# A nanobody against the acetolactate synthase small subunit

Target, from Brevibacillus: MEQRVQVLVENQPGVLARVAALYAEQGVNIDSFSVQPVAGSGLSRMLIVTSCDPAVLAQIVRQMEQLPEVKQVEQIEEAAKEPPAEETD

Starting nanobody: QVQLQESGGGLVQAGDSLRLSCAASGRTVSDLIMGWFRQAPGKEREFVAASSSGTSYADSVKGRFTISRNNAKNTVYLQMNSLKPEDTAVYYCVAIEIERIPGSDLYSLKPYWGQGTQVTVSS

A model of the two together, with the target as the first chain:
Amino acid sequence: MEQRVQVLVENQPGVLARVAALYAEQGVNIDSFSVQPVAGSGLSRMLIVTSCDPAVLAQIVRQMEQLPEVKQVEQIEEAAKEPPAEETD
Amino acid sequence: QVQLQESGGGLVQAGDSLRLSCAASGRTVSDLIMGWFRQAPGKEREFVAASSSGTSYADSVKGRFTISRNNAKNTVYLQMNSLKPEDTAVYYCVAIEIERIPGSDLYSLKPYWGQGTQVTVSS
């Protein structure tokens, strides 16, 4: 089952290493990731895709939220298999 | 494929220093995220230090431990100063391989673990 997490981080040396270490601690490969700077803010947005149990991901998310460099963690479910919330279209 | 071998553990007294080594093969350490974790008996494994373009340390070891690299020897070190009994643990090296996914601007990350080296700090 594919799991997607979006992480808003401060643009500081070592932050990628620390986030990667959290996934490694749980024995989880990151299947793909990307990083996009947020213009004018000193922040970057990471999209992290994994294939792990939801309970393991929840623990990683809780640990990420404890890091001072991490400003927001959002688990992204792909648009619901049933209709989306409708308010977007 | 990355293989890691830790060394340098042992029995020391509180206040002593030790330097752990992690020799890597299969990839150059300059291309990897390298880190150290530790696990004390009956406890969960915990983060100690990591290195990429910068470094990160657990609060409990900041100012006492330093992660460094020797690219010529393809080796990563953990210098541990002012050791305390609570630093007693098996220390594990981790290498996180970063690989660009062909045809994309996306990357995958895969961890490889060493077998661990015991550090025991007596009072």
């Amino acid at each position: 089952m594919e799991q997607r997490v979006q992480v808003l981080v401060e643009n500081q040396p070592g932050v990628l290493a620390r986030v990667a270490a959290l996934y490694a601690e749980q024995g989880v490969n990151i299947d793909s990731f990307s990083v996009q700077p947020v213009a004018g803010s000193g922040l970057s947005r990471m999209l992290i895709v994994t294939s792990c149990d939801p309970a393991v991901l929840a623990q990683i998310v809780r640990q990420m939220e404890q890091l001072p460099e991490v400003k927001q963690v959002e688990q992204i479910e792909e648009a619901a298999k049933e209709p989306p919330a409708e308010e977007t279209d | 494929q990355v293989q890691l071998q830790e060394s340098g553990g042992g029995l020391v007294q509180a206040g002593d220093s030790l330097r752990l080594s992690c020799a890597a093969s299969g990839r150059t350490v300059s291309d990897l995220i390298m880190g150290w974790f530790r696990q004390a008996p009956g406890k969960e494994r915990e983060f100690v230090a990591a290195s990429s373009s910068g470094t990160s340390y657990a609060d409990s070891v900041k100012g006492r431990f330093t992660i460094s690299r020797n690219n010529a020897k393809n080796t990563v070190y953990l210098q541990m100063n002012s050791l305390k009994p609570e630093d007693t643990a098996v220390y594990y090296c981790v290498a996180i391989e970063i690989e660009r996914i062909p045809g994309s601007d996306l990357y995958s990350l895969k961890p490889y673990w060493g077998q661990g080296t015991q550090v025991t700090v007596s009072s």

The site on the target has a helical face, where Ala17, Ala20, Ala21 and Ala24 lie among larger residues such as Arg18 and Glu25. A loop containing Asn29 leads from there to a strand running from Ile30 to Ser34. The nanobody meets the helix with its framework and all three CDR loops, while CDR3 also lies along the strand.

All structures and binding effects described here come from computation, not experiment. Residues are numbered sequentially along each chain, without an antibody numbering scheme. Every mutation is in the nanobody, and each round is compared with the working design, the best so far.

## Round 1: serine 52 to aspartate, glycine 54 to proline

Both positions lie at the rim in CDR2, where Ser52 grazes the target's Gly14 and Ala17, and Gly54 its Pro13 and Gly14.

The variant ranks worse and yields no reliable pose. Proline may deny the loop a shape that glycine allows, or aspartate may be awkward beside nonpolar residues.

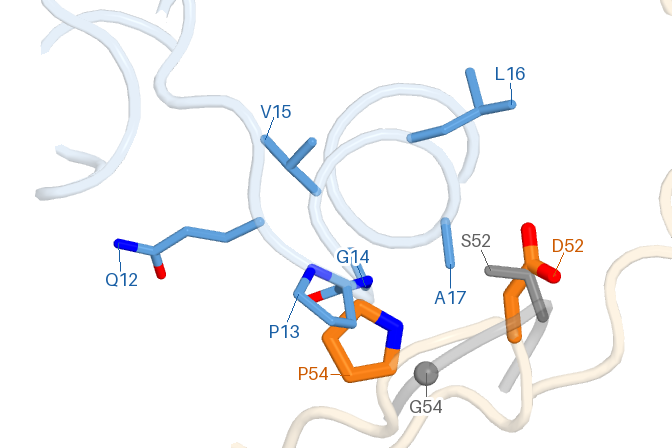
Asp52 and Pro54 near target residues Gln12 to Ala17, overlaid on the earlier pose, with old side chains gray, new ones orange and target residues blue. These views use one predicted model apiece and draw its polar contacts as dashes; the description keeps to bonds found in a majority of the models.

## Round 2: glutamate 97 to aspartate, proline 111 to phenylalanine

In CDR3, Glu97 has no lasting contact with the target, while Pro111 rests on its Ala24 and Asn29.

The modelled interface deteriorates. Phe111 extends to the target's Ala20 and Tyr23, but the nanobody's Ile96 loses Ala24 and its Ser108 loses Asp31. The ring may displace neighbors, or the shorter Asp97, still out of contact, may alter the loop's support.

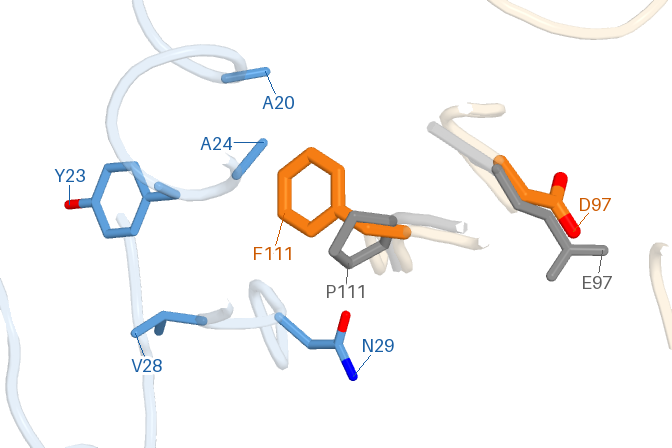
Phe111 and Asp97, with the target's Ala20, Tyr23, Ala24 and Asn29.

## Round 3: serine 56 to arginine, leucine 109 to valine

Ser56 of CDR2 touches the target's Arg18. Leu109 of CDR3 makes a backbone hydrogen bond with the target's Ile30 and packs against Ile30 and Phe33.

This pair ranks far worse, with no dependable pose. Arginine would bring positive charge close to Arg18, and valine has less reach than leucine. Either could be responsible.

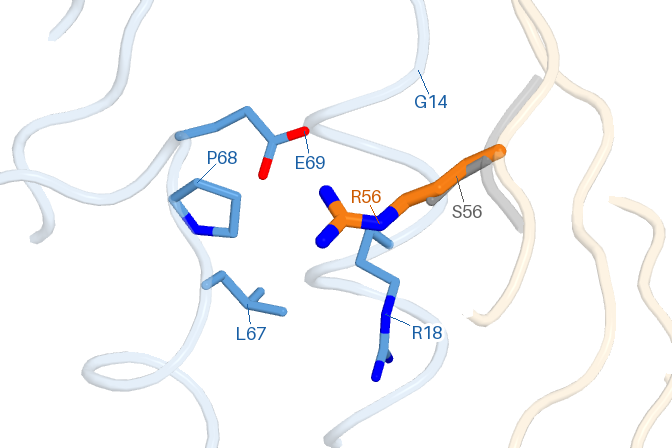
Arg56, overlaid on the earlier pose, near the target's Gly14, Arg18 and Glu69.

## Round 4: isoleucine 33 to tryptophan, proline 111 to histidine

Ile33 of CDR1 sits against the target's Leu16 and Ala17, and Pro111 against its Ala24 and Asn29.

The result ranks worse. His111 adds hydrogen bonds to the target's Gly27, Val28 and Asn29, while Trp33 trades Leu16 for Ala21. The bulky tryptophan may fit poorly, and new hydrogen bonds need not repay the cost of removing water from polar groups.

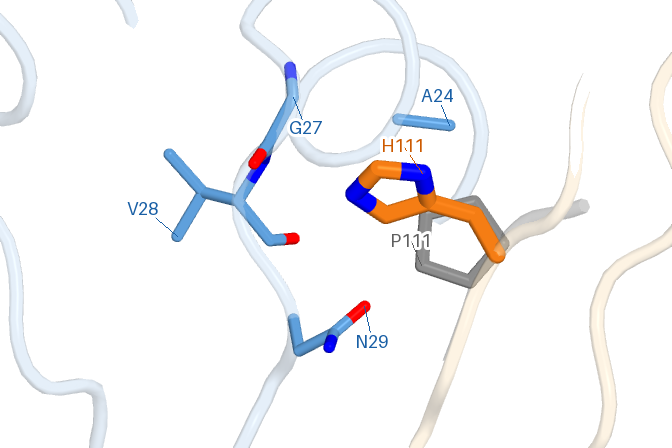
His111 beside the target's Ala24, Gly27, Val28 and Asn29.

## Round 5: tyrosine 107 to isoleucine, proline 111 to tyrosine

Tyr107 of CDR3 pairs its backbone with the target's Phe33 and also packs against it. Pro111 again starts on Ala24 and Asn29.

The ranking falls sharply, and the complex cannot be modelled with confidence. Isoleucine gives up an aromatic ring at the strand, and Tyr111 brings a hydroxyl that may be hard to accommodate, but their effects cannot be separated.

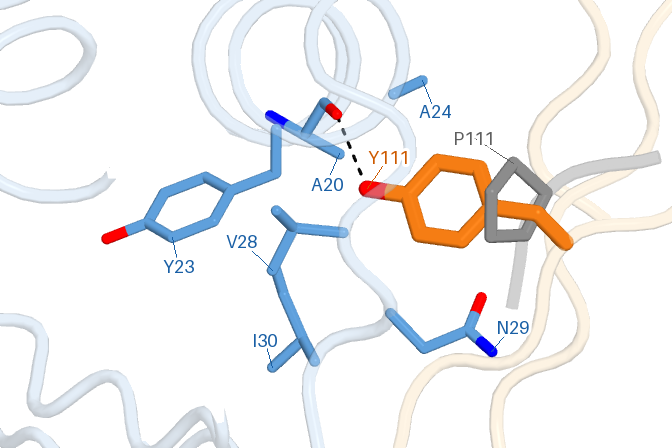
Tyr111 with the target's Ala20, Tyr23, Ala24 and Asn29.

## Round 6: alanine 50 to tyrosine, serine 52 to valine

In CDR2, Ala50 lies against the target's Ala17, and Ser52 brushes its Gly14 and Ala17.

The variant ranks far worse and has no trustworthy pose. Both side chains grow where the nanobody approaches the helix closely, so crowding is a plausible cause.

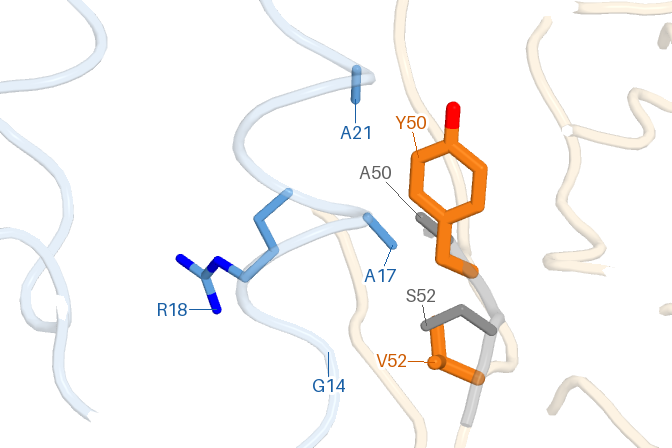
Tyr50 and Val52 facing the target's Gly14, Ala17, Arg18 and Ala21.

## Round 7: glycine 54 to tyrosine, serine 108 to tryptophan

Gly54 skims the target's Pro13 and Gly14, while Ser108 of CDR3 contacts its Asp31.

With both rings added, the design ranks far worse and finds no convincing pose. There may be too little room for them, or CDR2 may need the flexibility of glycine, which would also fit round 1.

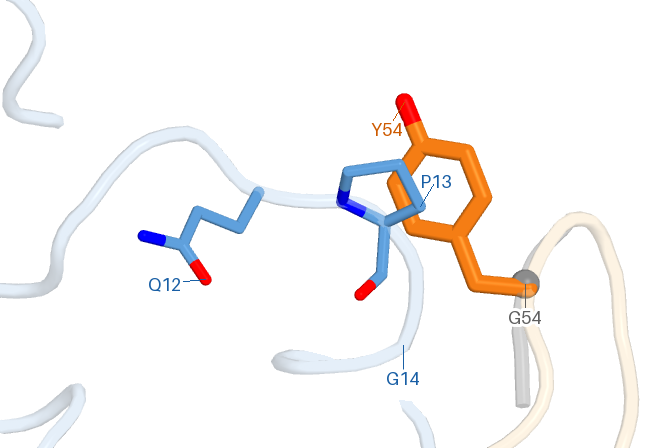
Tyr54, overlaid on the earlier pose, by the target's Gln12, Pro13 and Gly14.

## Round 8: serine 56 to alanine, lysine 110 to glutamate

Ser56 touches the target's Arg18, and Lys110 of CDR3 leans on its Asn29.

Here the modelled interface deteriorates. Ala56 keeps Arg18 and adds Gly14, but Glu110 makes no stable contact, and its neighbors Ser108 and Pro111 lose Asp31 and Asn29, respectively. A negative charge near the target's Asp31 may unsettle this stretch. The starting sequence remains the working design.

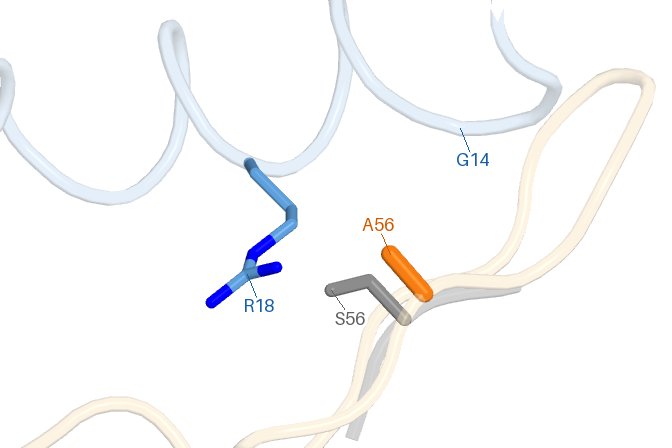
Ala56 beside the target's Gly14 and Arg18.

## Round 9: aspartate 105 to glycine, leucine 106 to arginine

In CDR3, Asp105 makes only glancing contact with the target's Phe33, and Leu106 rests on its Ser32 and Ser34.

The pair ranks better, and both mutations enter the working design. Arg106 hydrogen-bonds to both serines and to the backbone of the target's Ser32 and Leu47, while packing along the strand. Tyr107 loses its packing on Phe33 but keeps the backbone bond. Arginine's long stem and hydrogen-bond donors seem suited to this oxygen-rich patch, though Gly105, which just brushes Ser34, may help the loop adjust.

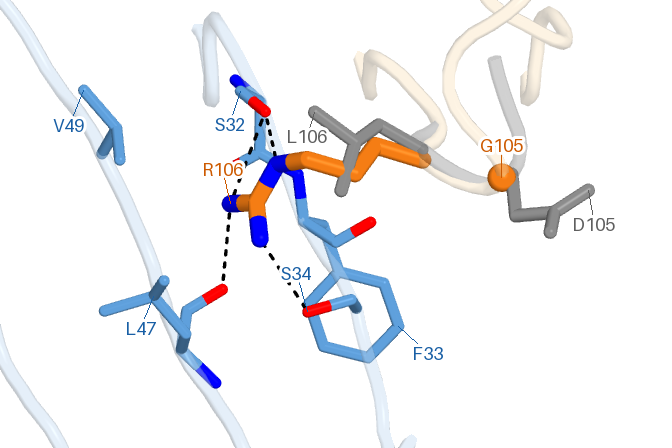
Arg106 and Gly105 with the target's Ser32, Phe33, Ser34 and Leu47.

## Round 10: serine 108 to arginine, proline 111 to phenylalanine

Ser108 now only grazes the target's Ile30 and Asp31. Pro111 still sits on its Ala24 and Asn29.

The modelled interface deteriorates markedly. Arg108 forms no salt bridge with Asp31, and Phe111 packs against Ala24 alone. The nanobody's Ile96 loses Ala20 and Ala24, and its Ala50 loses Ala17, suggesting a looser seat on the helix.

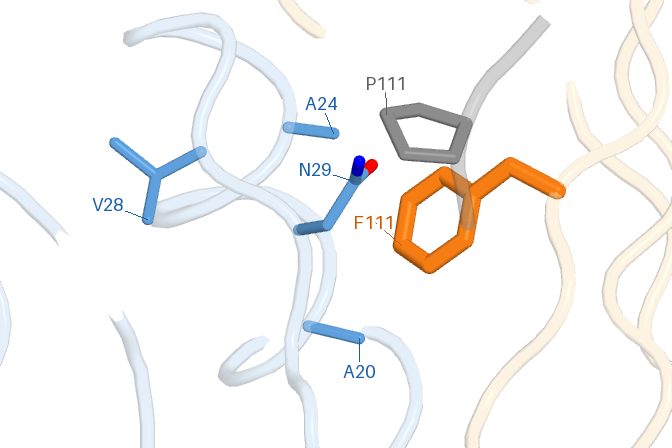
Phe111 near the target's Ala20, Ala24, Val28 and Asn29.

## Round 11: glycine 105 to aspartate, arginine 106 to threonine

Gly105 lightly touches the target's Ser34, while Arg106 bonds to its Ser32, Ser34 and Leu47.

This variant ranks worse. Thr106 touches only Phe33 and is probably too short to replace arginine's hydrogen bonds. Because Asp105 returns at the same time, the separate value of each position remains uncertain.

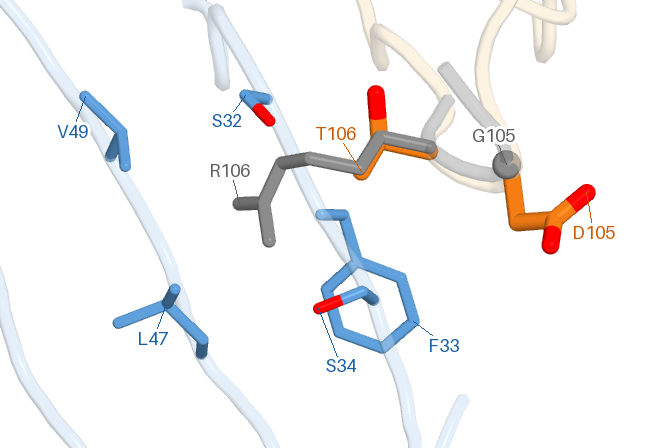
Thr106 and Asp105 by the target's Ser32, Phe33, Ser34 and Leu47.

## Round 12: serine 52 to alanine, leucine 109 to isoleucine

Ser52 skims the target's Pro13 and Ala17. Leu109 packs against its Ile30 and Phe33, with a backbone bond to Ile30.

Modest as the mutations are, the design ranks far worse and lacks a reliable pose. Isoleucine, like valine in round 3, branches next to the backbone, so this spot may require leucine's shape. Neither replacement is tested alone, however.

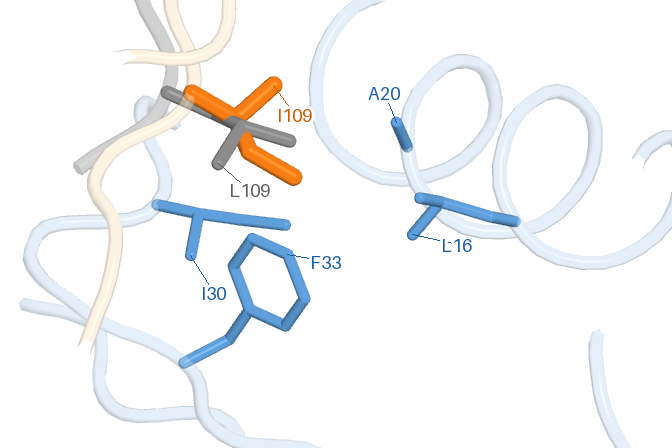
Ile109 among the target's Leu16, Ala20, Ile30 and Phe33.

## Round 13: serine 52 to glycine, isoleucine 96 to valine

Ser52 sits at the rim by the target's Pro13 and Ala17, and Ile96 of CDR3 covers its Ala20 and Ala24.

The ranking is essentially unchanged, and the working design stands. Val96 retains only a faint contact with Ala24, while the nanobody's Ser53 gains a backbone hydrogen bond to the target's Gly14. A more flexible CDR2 may offset the lost packing.

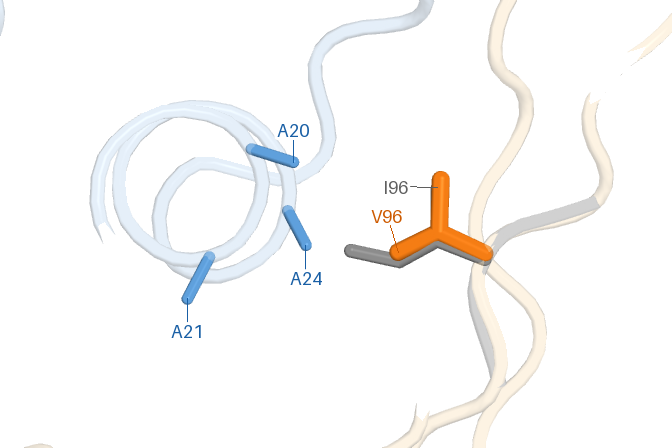
Val96 opposite the target's Ala20, Ala21 and Ala24.

## Round 14: isoleucine 33 to leucine, tyrosine 107 to phenylalanine

The nanobody's Ile33 contacts the target's Leu16 and Ala17, and its Tyr107 pairs backbones with the target's Phe33.

The modelled interface deteriorates steeply. Phe107 keeps the backbone bond and packs on Phe33, but Leu33 loses Leu16. Arg106 also loses its bond to the target's Ser32 backbone, and Lys110 leaves Asn29. These small shifts do not readily explain so large a drop.

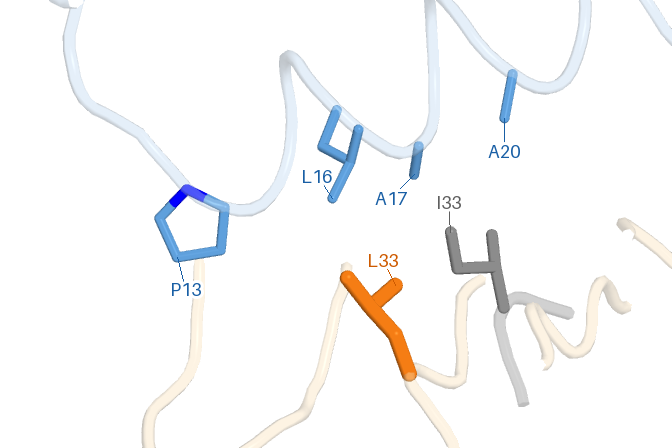
Leu33 near the target's Pro13, Leu16, Ala17 and Ala20.

## Round 15: isoleucine 96 to phenylalanine, proline 111 to phenylalanine

Ile96 lies on the target's Ala20 and Ala24, and Pro111 on its Ala24 and Asn29.

The modelled interface improves, and both mutations are carried forward. Phe96 covers Ala17, Ala20 and Ala21, while Phe111 spans Ala20, Tyr23, Ala24, Val28 and Asn29, with a backbone hydrogen bond to Asn29. In the nanobody's framework, Phe37 gains Ala24 and the Phe47 backbone bonds to Glu25.

Small alanines leave room for broad rings against the helix. Phe111 appears in lower-ranked variants in rounds 2 and 10, so its value may depend on Phe96, or its earlier partners may have masked a benefit.

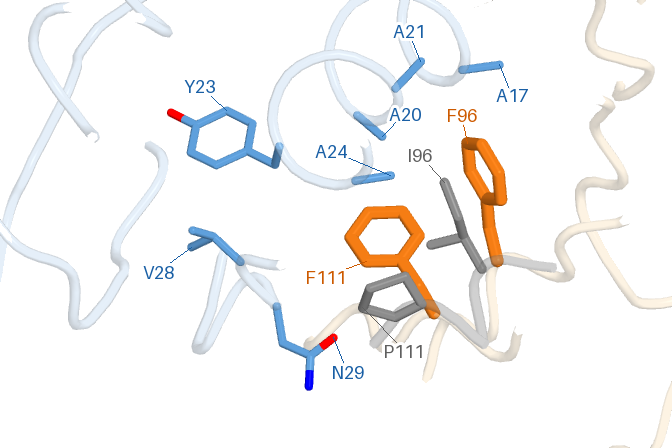
Phe96 and Phe111 against the target's Ala17, Ala20, Ala21, Tyr23, Ala24 and Asn29.

## Round 16: isoleucine 33 to arginine, phenylalanine 96 to methionine

Ile33 meets the target's Leu16 and Ala17, and Phe96 covers its Ala17, Ala20 and Ala21.

The variant ranks far worse. Arg33 finds no lasting partner, Met96 only grazes Ala20, and the nanobody's Phe47 loses the target's Arg18. A charged group and a flexible chain are probably poor substitutes on this nonpolar face.

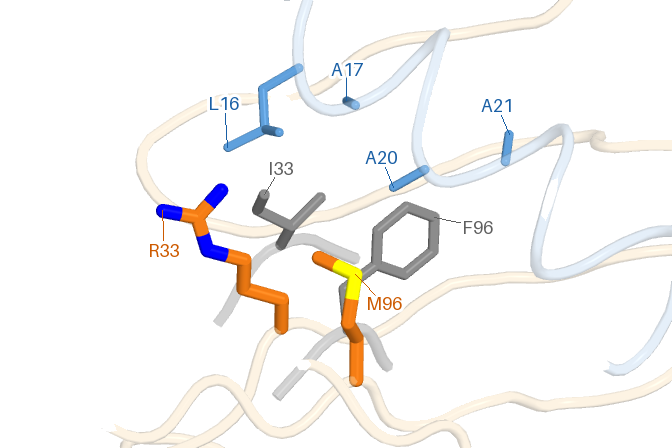
Arg33 and Met96 facing the target's Leu16, Ala17, Ala20 and Ala21.

## Round 17: serine 53 to glutamate, lysine 110 to threonine

Ser53 of CDR2 brushes the target's Pro13 and Gly14, and Lys110 rests on its Asn29.

The design ranks better, and both mutations are kept. Glu53 has no steady contact and Thr110 only skims Asn29, so the contacts do not explain the gain. Overall charge or loop shape may contribute.

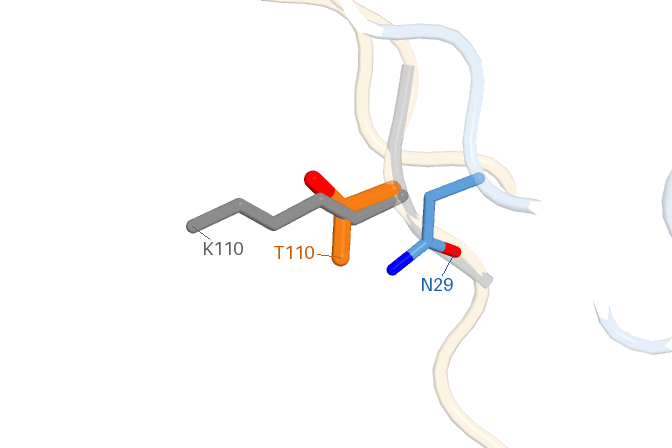
Thr110 beside the target's Asn29.

## The final design

The best design carries Glu53, Phe96, Gly105, Arg106, Thr110 and Phe111. It ranks far better than the start, and its interface is predicted with confidence.

Final nanobody: QVQLQESGGGLVQAGDSLRLSCAASGRTVSDLIMGWFRQAPGKEREFVAASSEGTSYADSVKGRFTISRNNAKNTVYLQMNSLKPEDTAVYYCVAFEIERIPGSGRYSLTFYWGQGTQVTVSS

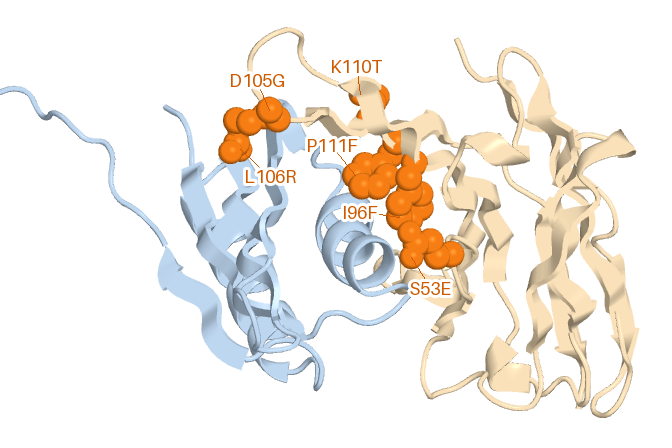
The final complex, with the target pale blue, the nanobody pale orange and the side chains that differ from the start shown as orange spheres.

## What this target wants from a binder

On the helix, the predictions favor broad nonpolar side chains. Phenylalanines at nanobody positions 96 and 111 cover the target's alanines, with Phe111 reaching the loop at Asn29. The nanobody's Ile33 and its framework residues Phe37, Phe47 and Trp113 complete the cover.

Along the strand, they favor backbone pairing from Tyr107 and Leu109 to the target's Phe33 and Ile30, with leucine retained for packing. Position 106 appears to need a long hydrogen-bond donor, arginine, next to Gly105, to reach the target's Ser32, Ser34 and Leu47.

The predictions weigh against bulk at nanobody positions 50, 54 and 108, branching next to the backbone at 109, arginine at 56, glutamate at 110, and replacing Ile33 or Tyr107. Because every mutation comes with a partner, these cautions are inferences from pairs.